The target was thioredoxin from Frankiaceae: MRHADDETFAQIVLGSPVPVLVDFHADWCPPCRLMRPILGQIAAELAGRLRVVEVDVDASPKTALAYGVLAMPTMVVVRDGTRMATMVGARSRRRLLEDLAAYL

The starting binder was a 119-residue nanobody (VHH): QVQLQESGGGLVQAGGSLRLSCAASGYTYGINFMGWYRQAPGKEREFVAAILSSGKINYADSVKGRFTISRDNAKNTVYLQMNSLKPEDTAVYYCAAALIFSLYIRLYWGQGTQVTVSS

The site on the target comprised W28, C29, P30 and P31, the loop running from L70 to P73, and a further loop at G89 and A90, together with L34, D58, P61 and K62. Residues are numbered sequentially along each chain, with no antibody scheme applied. All structures and binding outcomes described here were computed, and experiments might show something different.

In the starting model, target W28 was surrounded by the binder's F33 (CDR1), L52 (CDR2) and A98, I105 and L107 (CDR3). The CDR3 main chain formed hydrogen bonds with the target's main chain, pairing binder L103, I105 and L107 with A90, M72 and L70, respectively. Binder I100 lay against target P30 and P31. From the nanobody framework, Y37 hydrogen-bonded to target D58, and E44 rested against target K62. Each trial was made from, and compared with, the best design so far, called the baseline.

## Trial 1: A98K and R106V

The binder was changed by A98K and R106V, and a large impairment of predicted binding followed. Within CDR3, A98 had sat against target W28, while R106 had only grazed target L70 and A71. The variant could not be placed reliably on the target. A long, charged lysine may not have fitted where a methyl group met the tryptophan, but the effects of the two substitutions were not separated.

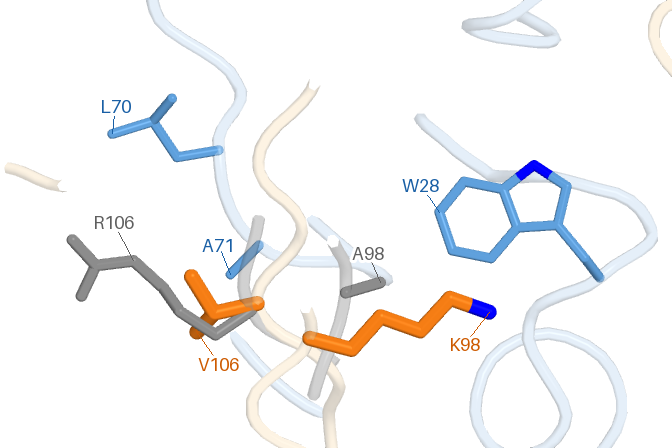
A98K and R106V are shown with target W28, L70 and A71, with old side chains in gray, new ones in orange and target residues in blue. Throughout, dashed lines are the polar contacts of just the one model drawn; the text counts only contacts that most of the models share.

## Trial 2: L103M

The L103M variant was assessed next, and its modelled binding was weaker than the baseline's. In CDR3, L103 had both contacted target A90 and shared a backbone hydrogen bond with it. Methionine is similarly hydrophobic, though unbranched and more flexible. No dependable structure emerged for the variant, so its contacts could not explain the loss.

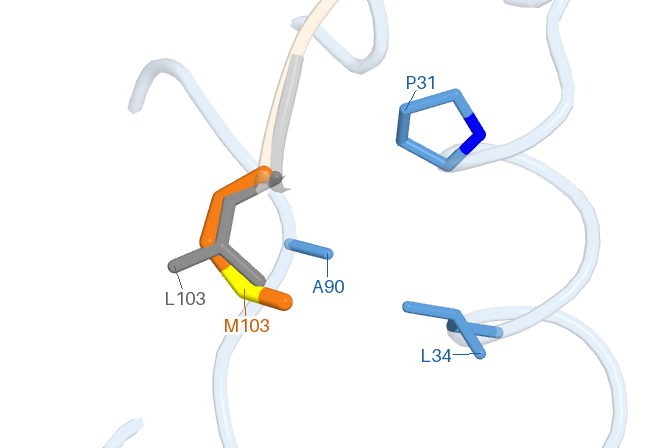
L103M is shown with target P31, L34 and A90.

## Trial 3: F33E

With F33E in place, the binder was predicted to underperform the baseline. The phenyl ring of this CDR1 residue had rested on target W28, whereas the glutamate variant had no well-defined binding mode. A carboxylate was probably a poor replacement because it offers little nonpolar surface to an indole ring and is costly to remove from water.

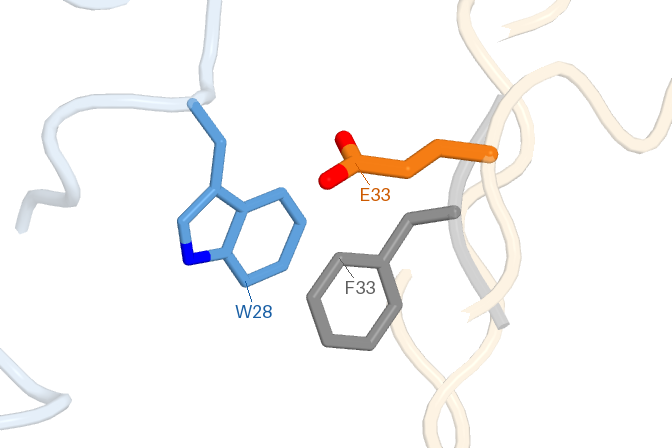
F33E is shown beside target W28.

## Trial 4: F33Y

Introducing F33Y raised the binder's predicted affinity. Tyrosine kept the aromatic contact with target W28, and binder L107 gained a contact with target M72. The added hydroxyl made no identified hydrogen bond to the target, so the source of the gain remained uncertain. F33Y was carried forward into the baseline.

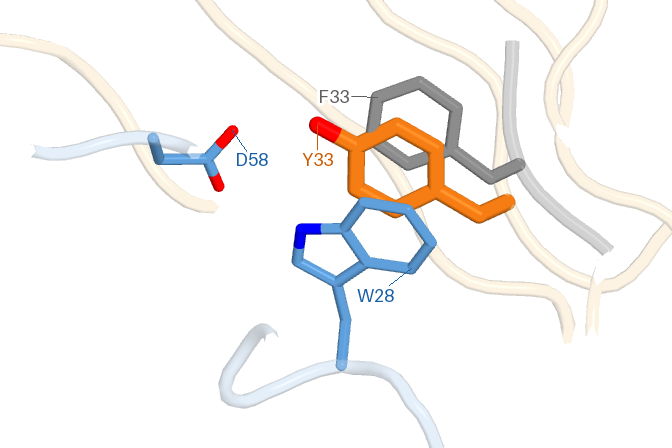
F33Y is shown with target W28 and D58.

## Trial 5: L107P

Once L107P was introduced, the computed interaction weakened greatly. In CDR3, L107 had touched target W28 and M72 while its backbone bonded to target L70. With proline, no reliable complex was obtained. Proline lacks an amide hydrogen and restricts the main chain, so it probably disrupted the pairing between the two backbones.

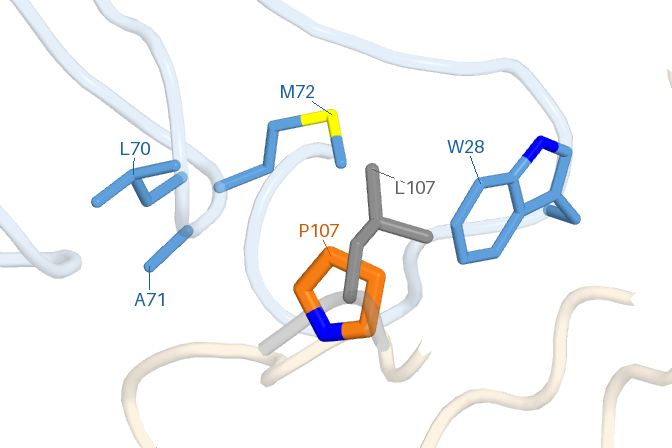
L107P is shown with target W28, L70, A71 and M72.

## Trial 6: N32Y

The substitution N32Y was made in CDR1, and a large enhancement of predicted binding followed. Asparagine had only brushed target W28 and P30, but tyrosine packed against both. Aromatic rings associate well with tryptophan and with the ring of proline, and the larger side chain appeared to cover a surface that asparagine had left mostly unused. Although binder L107 lost its contact with target M72, this variant became the baseline.

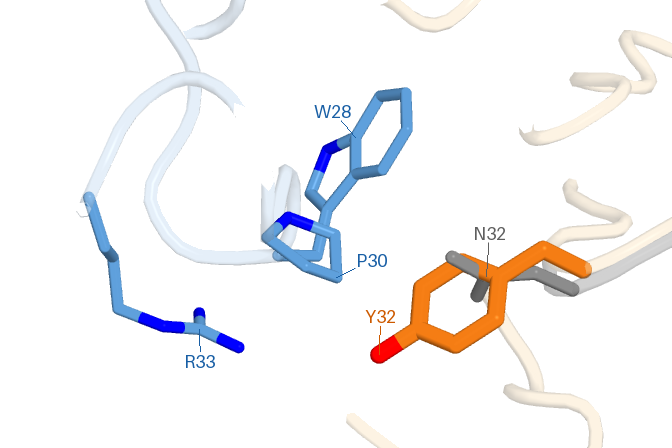
N32Y is shown with target W28, P30 and R33.

## Trial 7: I105V and L107V

The variant carrying I105V and L107V bound more strongly than the baseline in the prediction. V105 retained isoleucine's contacts with target W28, C29, P31 and M72, including the backbone bond to M72. V107 gave up leucine's packing against target W28 and L70 but kept the backbone bond to L70.

Valine is compact and favors an extended main chain, which may have suited this closely paired stretch of CDR3. The trial did not show which substitution was responsible, and both joined Y32 and Y33 in the baseline.

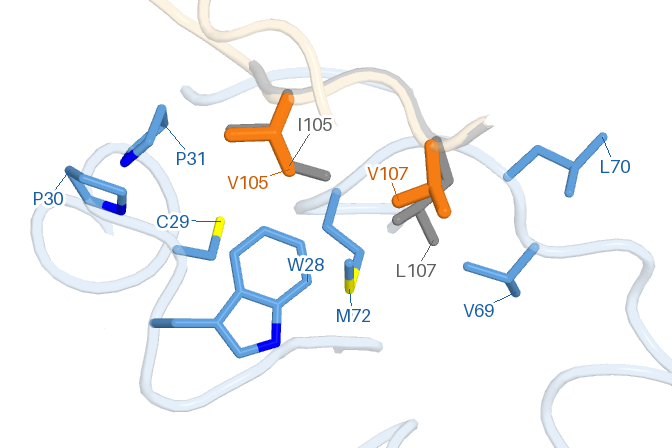
I105V and L107V are shown with target W28 to P31, V69, L70 and M72.

## Trial 8: V105Q

With V105Q in place, the binder was predicted to fall far short of the baseline. Valine had nestled among target W28, C29, P31 and M72, and the glutamine variant could not be positioned with confidence. These largely nonpolar surroundings probably offered neither room for a longer side chain nor partners for its amide.

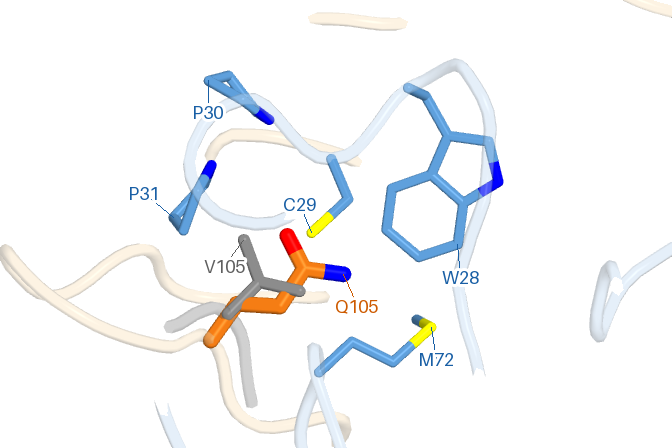
V105Q is shown among target W28, C29, P30, P31 and M72.

## Trial 9: Y32N

Introducing Y32N, a return to the starting residue, sharply lowered predicted affinity. The tyrosine's contacts with target W28 and P30 disappeared, and asparagine made no lasting contact of its own. Binder V105 also stopped packing against target M72. The reversal indicated that Y32 still mattered after the changes to CDR3.

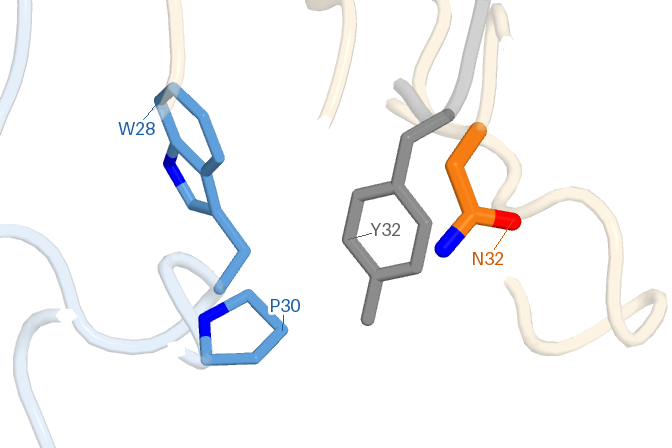
Y32N is shown beside target W28 and P30.

## Trial 10: Y32M

Once Y32M was introduced, the modelled interaction became much weaker. Methionine still reached target W28 and P30, although binder Y37 lost its packing against target D58. Touching the same residues was evidently insufficient. A flat, rigid ring may have fitted the tryptophan and proline better than a flexible chain could.

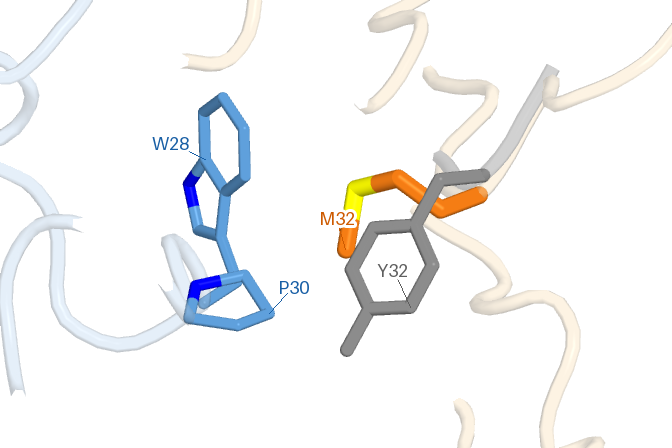
Y32M is shown beside target W28 and P30.

## Trial 11: V105F

The binder was changed by V105F, and predicted binding was severely impaired. No trustworthy arrangement replaced the one in which valine had met target W28, C29, P31 and M72. Because phenylalanine is also hydrophobic, size was the likely difficulty: a bulky ring could have held the binder's backbone away from its partner, target M72.

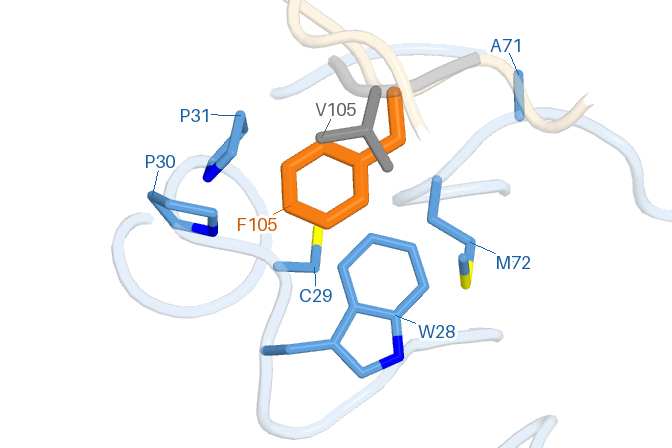
V105F, laid onto the earlier design's pose, is shown with target W28 to P31, A71 and M72.

## Trial 12: Y33I and Y104F

The variant combining Y33I and Y104F was assessed, and its computed binding was far weaker than the baseline's. I33 still contacted target W28, and F104 in CDR3, like the tyrosine before it, only skimmed target P31, A71, M72, P73 and G89. Elsewhere, packing was lost between binder Y32 and target W28, and between binder Y37 and target D58. The ring at position 33 may have helped to seat its neighbor, although a cost from Y104F could not be excluded.

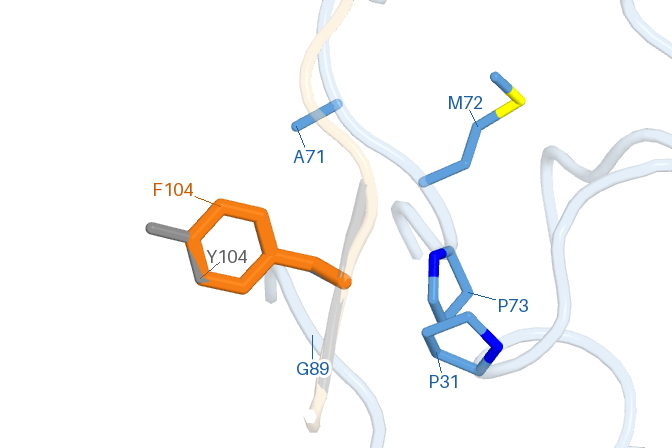
Y104F is shown with target P31, A71, M72, P73 and G89.

## Trial 13: L103S

With L103S in place, the binder was predicted to match the baseline. Serine preserved the backbone bond to target A90 and lay against G89 as well as A90, while binder V105 lost contact with target P31. The position thus seemed to work mainly through its backbone, though this did not explain the earlier loss with methionine. The baseline kept leucine.

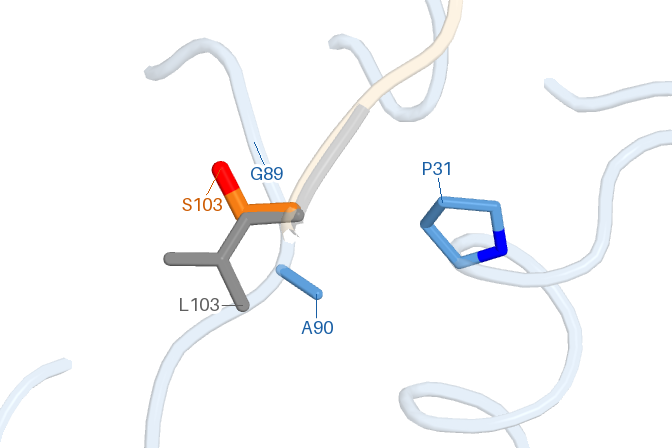
L103S is shown with target P31, G89 and A90.

## Trial 14: S102R and V107D

Introducing S102R and V107D into CDR3 greatly lowered the expected affinity. S102 had made only glancing contact with target P31 and L34, whereas V107 had paired with the backbone of target L70. The variant's position on the target was left unresolved. A charged aspartate near the nonpolar L70 was a plausible cause, but the bulky arginine might also have interfered.

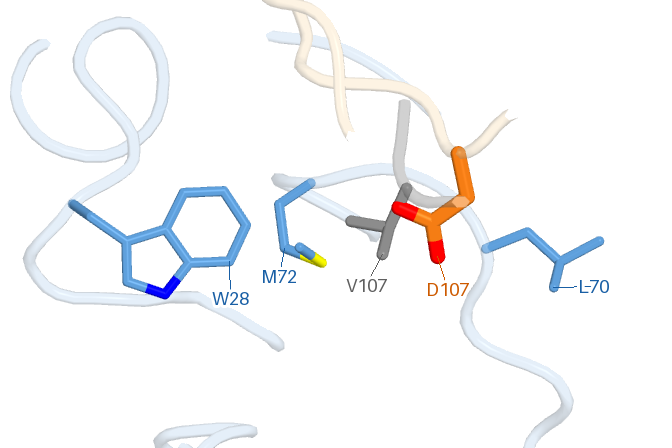
V107D is shown with target W28, L70 and M72.

## Trial 15: Y32I and F101I

Once Y32I and F101I were introduced, the predicted interaction weakened. I32 kept the contact with target P30 but not with W28, and position 101 in CDR3 lost its faint contact with target P31. New contacts formed from binder L52 to target W28 and from binder Y104 to target A71 and V88, without making up the difference. The result was consistent with a preference for tyrosine at position 32, though F101I may have contributed.

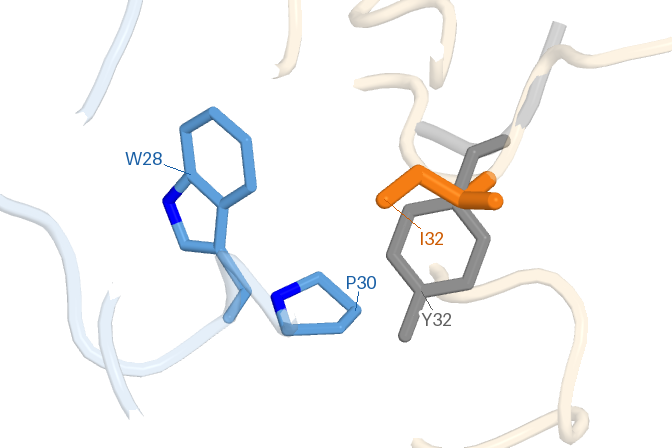
Y32I is shown beside target W28 and P30.

## Trial 16: L99A and V107L

The binder was changed by L99A and V107L, with no net effect on predicted binding. Neither leucine nor alanine at CDR3 position 99 engaged the target consistently. L107 regained its packing against target W28 and L70 and kept the backbone bond, but binder V105 lost contact with W28, so the changes may have offset each other. Either valine or leucine appeared acceptable at position 107, and the baseline was retained.

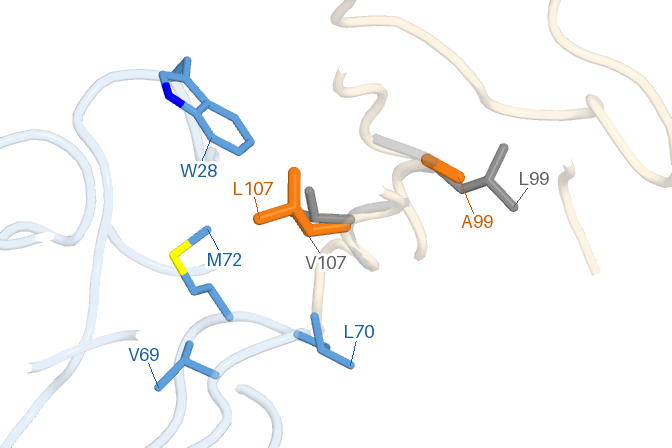
V107L and L99A are shown with target W28, V69, L70 and M72.

## Trial 17: G30S and L103N

The variant with G30S and L103N showed modelled binding on par with the baseline's. Binder position 30, in CDR1, made no persistent target contact before or after. N103 kept the main-chain bond to target A90, added a hydrogen bond to that residue's backbone and lay against G89 and A90. Binder Y104 also reached target V88. The new bond may merely have replaced one to water, and neither substitution was kept.

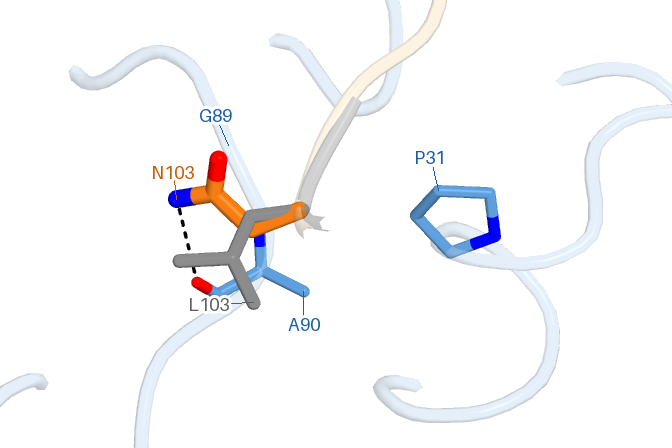
L103N is shown with target P31, G89 and A90.

## Trial 18: V105T

With V105T in place, the binder was predicted to underperform the baseline by a wide margin. Threonine kept the contact with target W28 and the backbone bond to M72, but no longer packed against C29, P31 or M72. Binder I100 picked up a contact with target P31. Since threonine has nearly the shape of valine, with a hydroxyl replacing a methyl group, polarity was the probable cause of the loss.

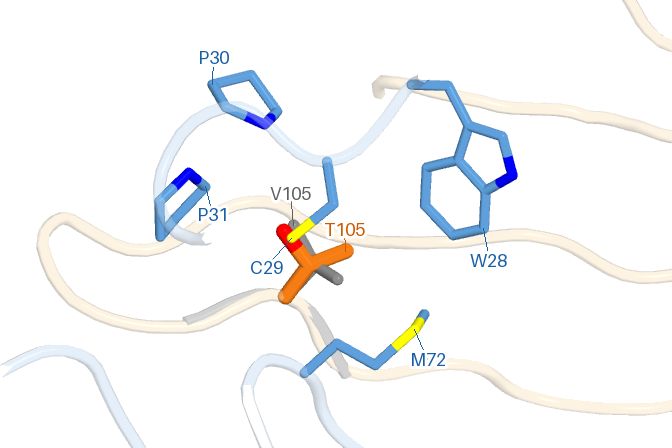
V105T is shown among target W28, C29, P30, P31 and M72.

## The final design and the target's preferences

The best design of the series was the one from trial 7: QVQLQESGGGLVQAGGSLRLSCAASGYTYGIYYMGWYRQAPGKEREFVAAILSSGKINYADSVKGRFTISRDNAKNTVYLQMNSLKPEDTAVYYCAAALIFSLYVRVYWGQGTQVTVSS

It carried N32Y, F33Y, I105V and L107V. Its predicted binding was far better than that of the starting nanobody, and its interface was modelled with confidence.

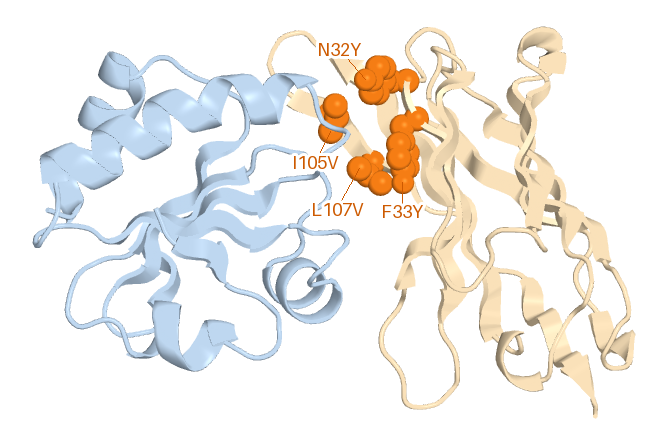
The whole final complex is shown with the target in pale blue, the binder in pale orange and the side chains that differ from the start as orange spheres.

The predictions favored a binder that covered target W28 and P30 with aromatic rings while pairing its CDR3 backbone with target L70, M72 and A90. Tyrosine was the best residue tried at both binder positions 32 and 33. Position 105 called for a compact, nonpolar side chain, with valine in the best design. Position 107 accepted valine or leucine, and position 103 accepted leucine, serine or asparagine, all of which kept their backbone bonds. Binder A98, I100, Y37 and E44 completed the interface, although none was varied alone.

The predictions disfavored polarity or bulk at binder position 105, nonaromatic replacements at 32, glutamate at 33, methionine at 103 and proline at 107. Lysine at 98, aspartate at 107 and isoleucine at 33 were also suspect, but each was tested only alongside another substitution. Overall, the target was predicted to prefer closely fitting, uncharged side chains around its W28, together with an undisturbed CDR3 backbone.